Design review of a nanobody against a bacterial HxlR-type protein

The target is a bacterial protein containing an HxlR-type helix-turn-helix domain, and the sequence used may be only one domain of it. The site spans helices, strands and loops, and consists of a hydrophobic patch bordered by arginines and lysines.

Target sequence: MRWEELDQQPCSLARTLAVIGDRWTLLVLRECFLGVRRFEMFEQRLGITRHILTDRLKKLVHHDVLYKSPYQEKPVREEYRLTEKGLDLHPVILSLVRWGDTYMADERGAPVVHIHKSCGEVMHPVTVCSECGEPIGARDVRVQTGDAWANQAGQDPLPNANPAD

Starting nanobody (VHH): EVQLVESGGGLVQPGGSLRLSCAASGRIDSNYIFGWFRQAPGQEREFVALIILIGGITDYSDSAKGRFTISRDNAKNTVYLQMNSLKPEDTGVYFCAAEDVLRNGKYYWGQGTQVTVSS

This is the structural model for those sequences.
Amino acid sequence: MRWEELDQQPCSLARTLAVIGDRWTLLVLRECFLGVRRFEMFEQRLGITRHILTDRLKKLVHHDVLYKSPYQEKPVREEYRLTEKGLDLHPVILSLVRWGDTYMADERGAPVVHIHKSCGEVMHPVTVCSECGEPIGARDVRVQTGDAWANQAGQDPLPNANPAD
Amino acid sequence: EVQLVESGGGLVQPGGSLRLSCAASGRIDSNYIFGWFRQAPGQEREFVALIILIGGITDYSDSAKGRFTISRDNAKNTVYLQMNSLKPEDTGVYFCAAEDVLRNGKYYWGQGTQVTVSS
């Protein structure tokens, strides 16, 4: 299966990886969340070749994660800005950073500190259940097939993810 | 809400220097980008320099590189543009701008400060 065919899969993770599933794309997105928007700045900060950077930015624009916006008209100069869809990747990036900070940081600590705006405290992301708000880890979730899988098999989707009412 | 007040403009001879200040008031956090733009009479506003507050990351227009330096005083909520080796083509009104990186469409602009480079 070719990498570019992943977005045609019924697996949501596979479809996501078709968009962000390489190290350069994730690093470009991290830079976007810091406020980096300009091609030359991405190139300098990442040490990425122009060819690779062009390809990754084009892909992100194609998938409506970024959009191009002029910041100057004469001559026209453009920058890459996050869409609302792109902003919704911020919690994903924070979670990857948290994992890296936990298992791969050296003794100097994390290079970036995240502050929660409303409470003012140093924070890290916590995954919670959308229905009860409790923190969840790997052992707190079970799975069953959903609509896309059931429709592929010719079954009607269930009304909710946990059939025990 | 963020309010921006520029100062430090004036008349200077070619080759001279000026330091512009942009004092920010209101709620500012590390998620902001500050920038300087300029507009000469009869011309459109053009980018000069920016600073991403987190990490102090800077970028410059081609005309500003090597002559201008954008910086921030961490204690004073103020962004500076040090302008050296000024040329007559640097003449214009200089505007400070601020934007929250994570809130598209939330732009704040100052009123501008005049810079005139003339003998």
């Amino acid at each position: 299966m070719r990498w570019e065919e992943l977005d045609q899969q019924p697996c949501s993770l596979a479809r996501t990886l078709a968009v962000i599933g390489d190290r350069w794309t994730l690093l470009v997105l991290r830079e976007c969340f810091l406020g980096v928007r300009r091609f030359e700045m991405f190139e300098q900060r990442l040490g990425i070749t122009r060819h690779i950077l062009t390809d990754r930015l084009k892909k992100l624009v194609h998938h409506d994660v970024l959009y191009k916006s002029p910041y100057q008209e004469k001559p026209v100069r453009e920058e890459y800005r996050l869409t609302e869809k792109g902003l919704d990747l911020h919690p994903v990036i924070l979670s990857l950073v948290r994992w890296g900070d936990t298992y791969m940081a050296d003794e100097r600590g994390a290079p970036v500190v995240h502050i929660h705006k409303s409470c003012g405290e140093v924070m890290h992301p916590v995954t919670v259940c959308s229905e009860c708000g409790e923190p969840i880890g790997a052992r707190d979730v079970r799975v069953q097939t959903g609509d896309a899988w059931a429709n592929q098999a010719g079954q009607d989707p269930l009304p909710n993810a946990n059939p025990a009412d | 809400e963020v309010q921006l007040v520029e100062s430090g403009g004036g008349l200077v001879q070619p080759g001279g220097s000026l330091r512009l200040s942009c004092a920010a008031s209101g709620r500012i956090d590390s998620n902001y980008i500050f920038g300087w733009f300029r507009q000469a009479p009869g011309q459109e506003r053009e980018f000069v320099a920016l600073i991403i507050l987190i990490g102090g990351i800077t970028d410059y227009s081609d005309s500003a590189k090597g002559r201008f330096t954008i910086s921030r005083d961490n204690a004073k909520n103020t962004v500076y543009l040090q302008m050296n080796s000024l040329k007559p083509e640097d003449t214009g009104v200089y505007f400070c701008a601020a934007e929250d990186v994570l809130r598209n469409g939330k732009y704040y602009w100052g009123q501008g400060t005049q810079v005139t480079v003339s003998s």

All structures and binding outcomes here are computed predictions, and none has been measured. Numbering runs sequentially along each chain and follows no antibody scheme.

At the start, binder I33, I52, I54, V101 and L102 cover the target's F33 to V36 stretch. Binder D59, D62, E99 and D100 form salt bridges around it, and framework F47 rests against target R38 and Y71. Each mutant is built on the best design so far and compared with it.

The first mutant is G55I+V101I. G55 in CDR2 has no stable contact, while V101 in CDR3 lies against target L34 and G35. The modelled interface improves, and both changes are kept. I55 reaches target L34 and R45, and I101 keeps the valine's partners, so the added CDR2 packing is the likelier cause.

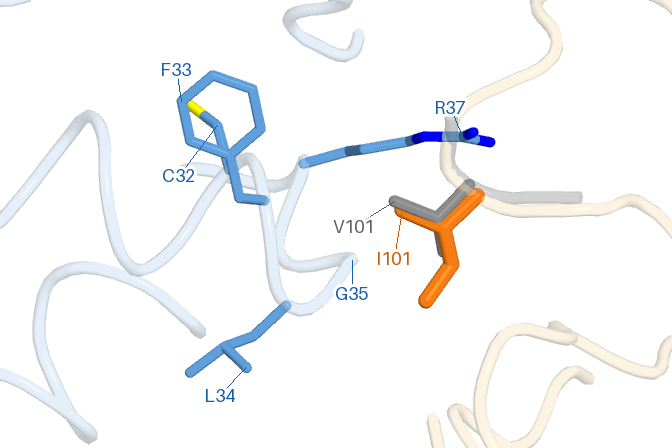
V101I near target F33, L34 and G35, with the old side chain gray, the new one orange and target residues blue. Dashes in these pictures mark polar contacts in a single prediction; the text goes by what most predictions agree on, which may be fewer bonds.

I55D+Y107E replaces the isoleucine on target L34 and R45 and a CDR3 tyrosine that hydrogen-bonds to target R81. The mutant comes out behind in the prediction. Both acids form salt bridges with those arginines, but positions 55 and 101 lose contact with L34. The charge pairs probably do not repay the lost hydrophobic packing.

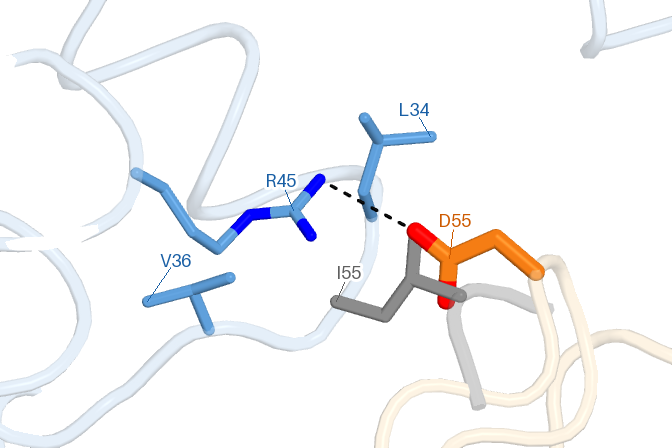
I55D beside target L34, V36 and R45.

I54V+I57A shortens two CDR2 residues, I54 on target L34 and I57 on target M41 and R45. This pair is superior by the score and is carried forward. V54 still touches L34, A57 keeps only M41, and binder N104 gains a hydrogen bond to target R81. The local contacts do not readily explain the gain.

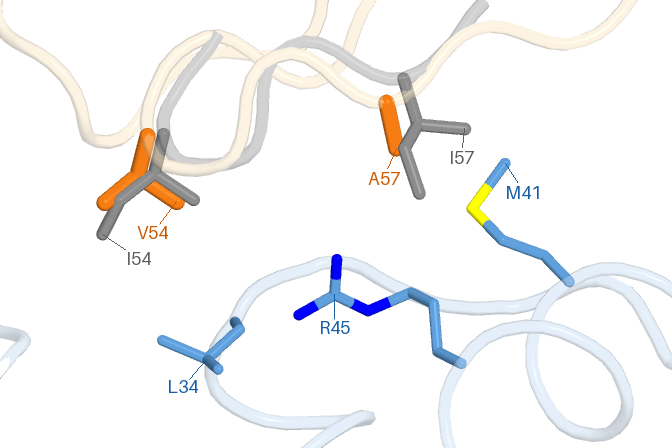
I57A and I54V with target L34, M41 and R45.

In I55E+T58P+I101M+Y107F, both isoleucines originally touch target L34, T58 grazes target M41, and Y107 bonds to target R81. The modelled interface deteriorates sharply, leaving no reliable pose. An acid beside L34 or a proline distorting CDR2 could be responsible, but the four changes cannot be separated.

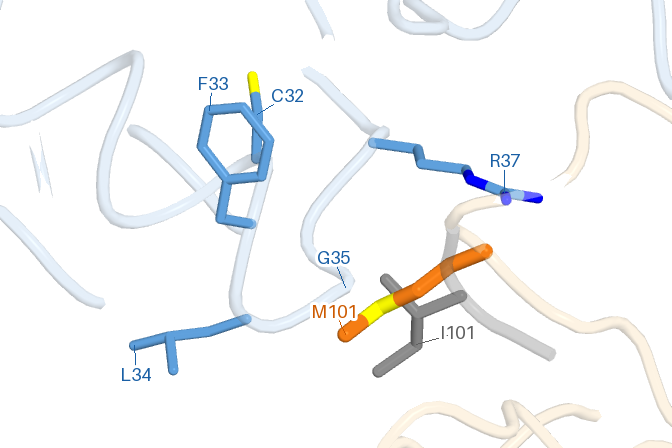
I101M near target L34, G35 and R37.

I55W+G105W enlarges the residue on target L34 and R45, along with a CDR3 glycine that brushes target R81. It is expected to hurt considerably. W55 adds target V112 and W105 meets target E84, but binder V54 leaves L34 and N104 loses its bond to R81. The bulky rings may displace their neighbours.

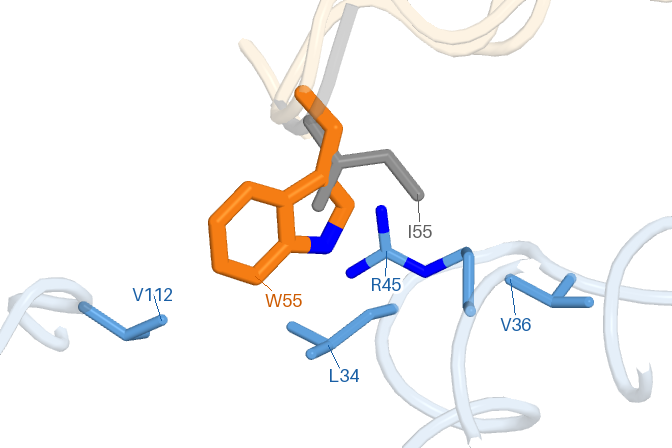
I55W among target L34, R45 and V112.

L50Y+G105P alters two residues in marginal contact, L50 with target R38 and G105 with target R81. The result is inferior by the score. Y50 lies against target R38 and M41, while P105 only skims target Y67, and the bond from binder N104 to R81 disappears again. CDR3 may need the flexibility of glycine here.

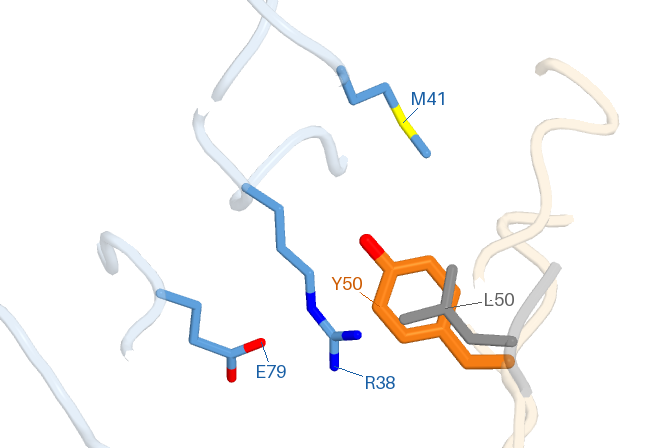
L50Y beside target R38, M41 and E79.

D59N+I101S changes the CDR2 acid paired with target R38 and the isoleucine on target L34 and G35. The prediction is essentially unchanged, and the mutant is not kept. N59 hydrogen-bonds to target R38 and E40 and touches M41. S101 loses the packing but retains a backbone hydrogen bond to target R37. The gains at 59 may offset the losses.

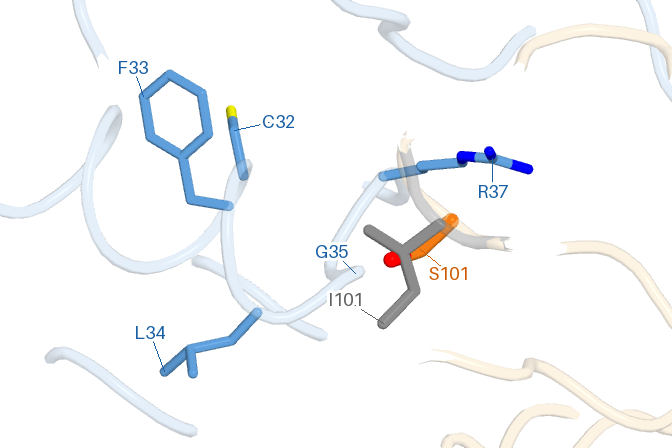
I101S near target L34, G35 and R37.

Next is D59W+E99Q+G105Q+Y107D. D59 pairs with target R38, E99 bridges target R37 and R81, and G105 and Y107 sit by R81. It falls far behind in the prediction, with no dependable binding geometry. Removing two acids that face arginines is a plausible cause, though neither change is isolated.

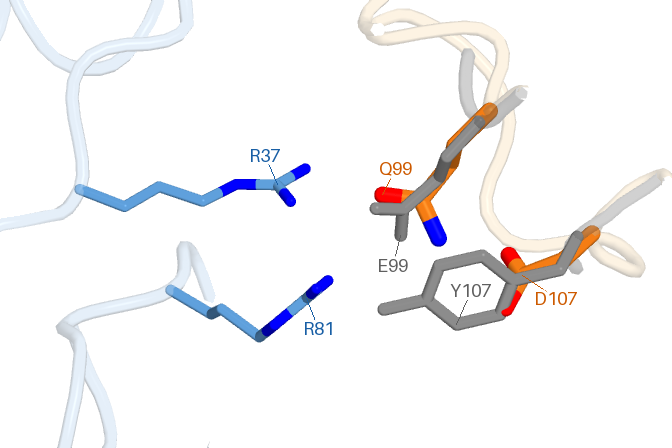
E99Q and Y107D laid onto the earlier design's pose, with target R37 and R81.

A57L+L102F+R103G+N104D changes A57 on target M41, L102 on target F33 and L87, the unengaged R103, and N104, which bonds to target R81 and the L82 backbone. It is about level by the score and is set aside. L57 adds target R45, F102 touches target F33 and H90, and neither G103 nor D104 holds a contact. New packing may balance the lost hydrogen bonds.

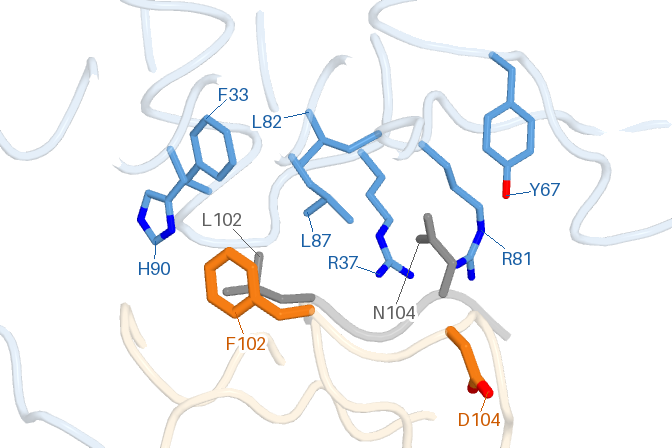
L102F and N104D with target F33, R81, L82, L87 and H90.

I101E+L102V replaces the adjacent CDR3 residues covering target F33, L34, G35 and L87. The modelled interface deteriorates greatly. E101 hardly reaches target R37, V102 takes over the G35 contact and the backbone bond, and binder R103 moves onto L87. Contacts with target K117 are lost too. The loop appears to slip by one residue, perhaps to keep the acid off the hydrophobic patch.

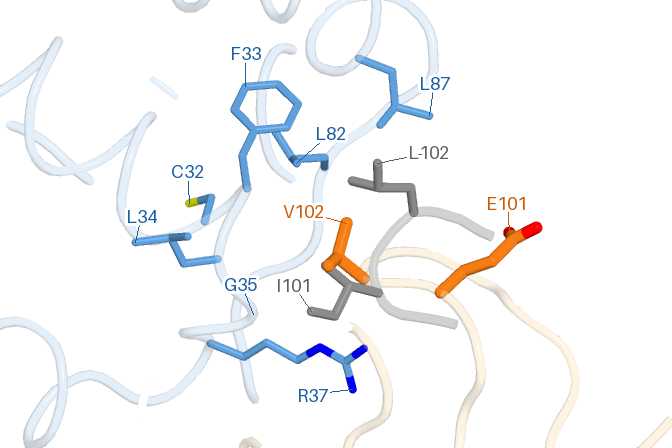
L102V and I101E near target F33, G35, R37 and L87.

In N31D+Y32W+D100E+Y107I, CDR1 residue N31 touches target K117, D100 forms a salt bridge with it, Y32 has no stable partner, and Y107 bonds to target R81. The set is expected to help, and all four changes are kept. D31 and E100 both pair with K117, while W32 and I107 make no lasting contact. A second acid at the lysine is a likely reason, although the credit belongs to the group.

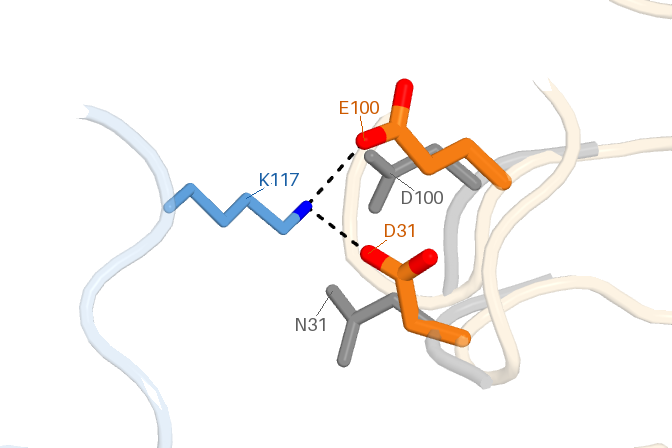
D100E and N31D beside target K117.

I33V+E99R+L102F+N104H alters I33 on target G35, E99 between target R37 and R81, L102 on target F33 and L87, and N104 at target R81 and L82. It is far inferior by the score, and no pose is trustworthy. Since F102 was tolerated in another combination, the chief suspect is a positive charge placed between two arginines.

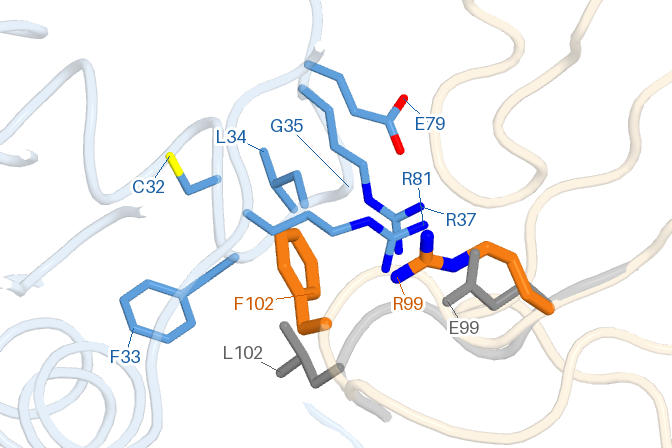
L102F and E99R laid onto the earlier design's pose, with target F33, R37 and R81.

I52N+I101Y changes the CDR2 residue on target G35, V36 and M41 and the CDR3 residue on target L34 and G35. The prediction puts it behind. N52 trades its packing for a hydrogen bond to the L34 backbone, whereas Y101 keeps its contacts and adds target F33. Lost hydrophobic cover at 52 is the likelier cost.

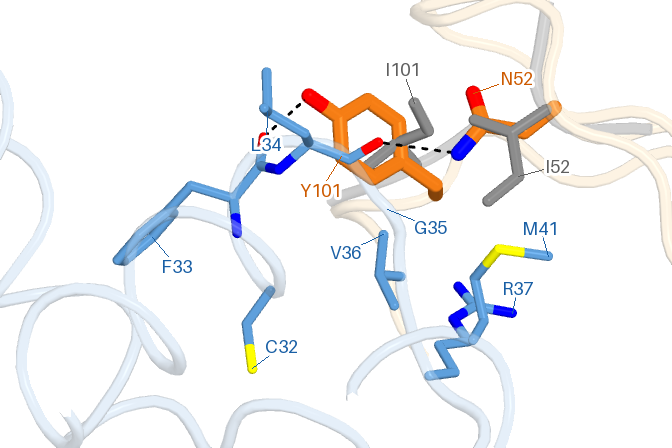
I101Y and I52N with target F33, L34, G35, V36 and M41.

D59E+I101V lengthens the acid at target R38 and restores valine over target L34 and G35. The modelled interface holds steady, so the best design so far stands. E59 keeps the salt bridge and V101 keeps the isoleucine's contacts, which fits the idea that G55I drove the first gain.

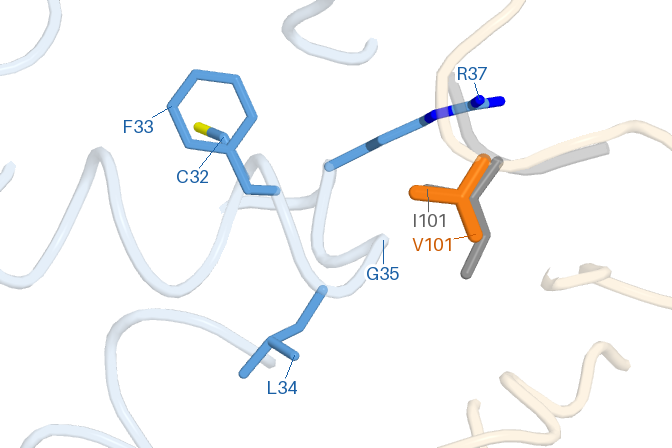
I101V near target L34, G35 and R37.

I55V+L102I makes conservative changes to the residue on target L34 and R45 and the one on target F33 and L87. Together they are expected to hurt. Both retain their partners, but binder D31 loses its salt bridge to target K117. Side-chain shape may subtly shift the fit, though the contacts do not show how.

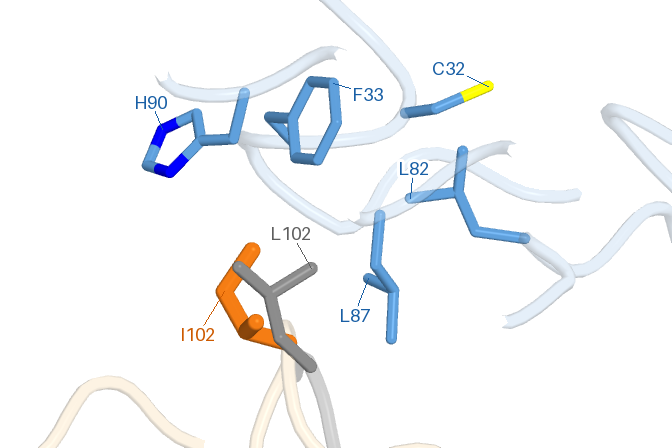
L102I among target F33, L82, L87 and H90.

In L50F+I52Y+T58Y+I101L, the original L50 and T58 only graze the target, while I52 and I101 between them cover target L34 to V36 and M41. This mutant comes out far behind in the prediction. F50 meets target R38 and Y71 as binder F47 loses R38, and Y52 keeps only M41. Y58 stays marginal, and L101 loses the backbone bond to target R37. Three new rings may overcrowd CDR2.

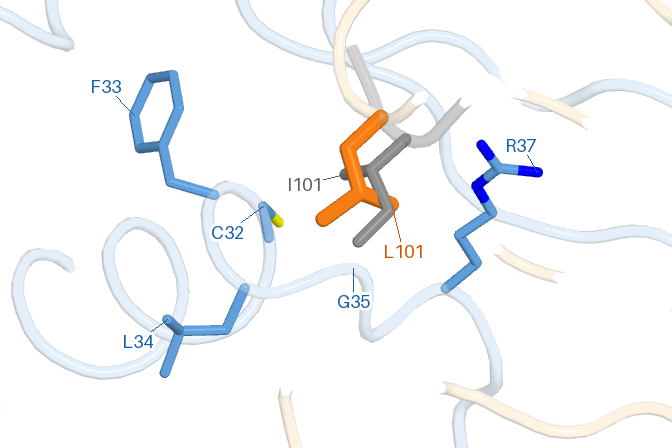
I101L near target L34, G35 and R37.

D31H+I101P replaces an acid paired with target K117 and the isoleucine on target L34 and G35. The modelled interface deteriorates. H31 has no stable contact, and P101 keeps the backbone bond to target R37 but not the packing. Either loss could contribute, though serine at 101 shed the same packing in a mutant that held level.

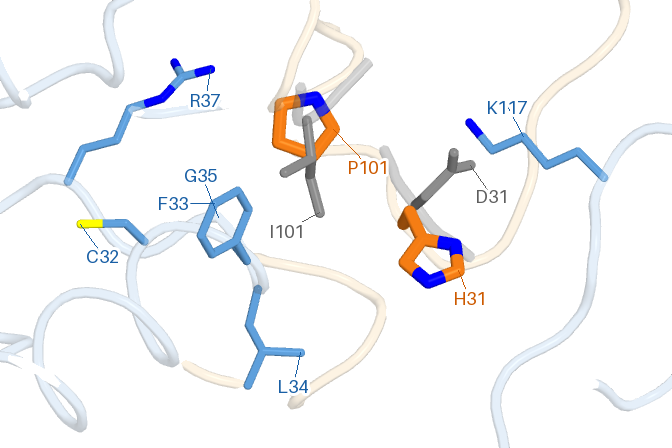
I101P and D31H with target L34, G35, R37 and K117.

The best design overall is N31D+Y32W+I54V+G55I+I57A+D100E+V101I+Y107I. It is far superior to the start by the score, and its interface is predicted with confidence.

Final sequence: EVQLVESGGGLVQPGGSLRLSCAASGRIDSDWIFGWFRQAPGQEREFVALIILVIGATDYSDSAKGRFTISRDNAKNTVYLQMNSLKPEDTGVYFCAAEEILRNGKIYWGQGTQVTVSS

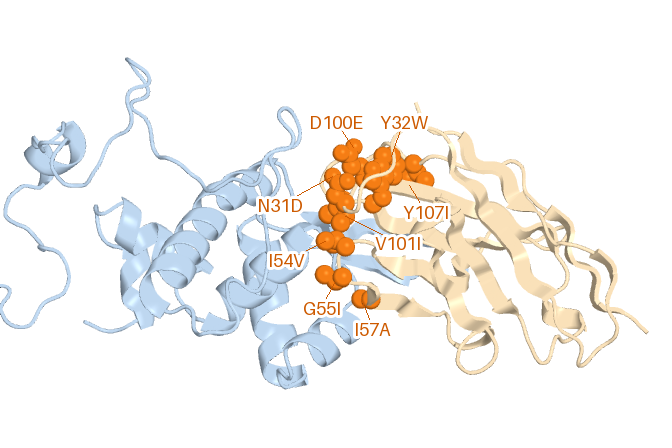
The final complex, with the target pale blue, the binder pale orange and side chains that differ from the start as orange spheres.

The predictions favor moderately sized hydrophobic side chains over target F33 to V36, with isoleucine at binder 52 and 55 and leucine at 102. Isoleucine or valine suits 101, whose backbone bonds to target R37. Smaller residues suffice at 54 and 57, and 107 need not bond to the target. Around this core they favor E99 between target R37 and R81, acids at 31 and 100 for target K117, and an acid or amide at 59 for target R38, with framework F47 alongside.

Because every mutant combines changes, the cautions are inferences. The predictions disfavor acids at 55 or 101, loss of the acid at 99, replacement of I52 or G105, and large aromatic rings in CDR2. Even on this basic surface, they favor negative charge only where it leaves the hydrophobic patch covered.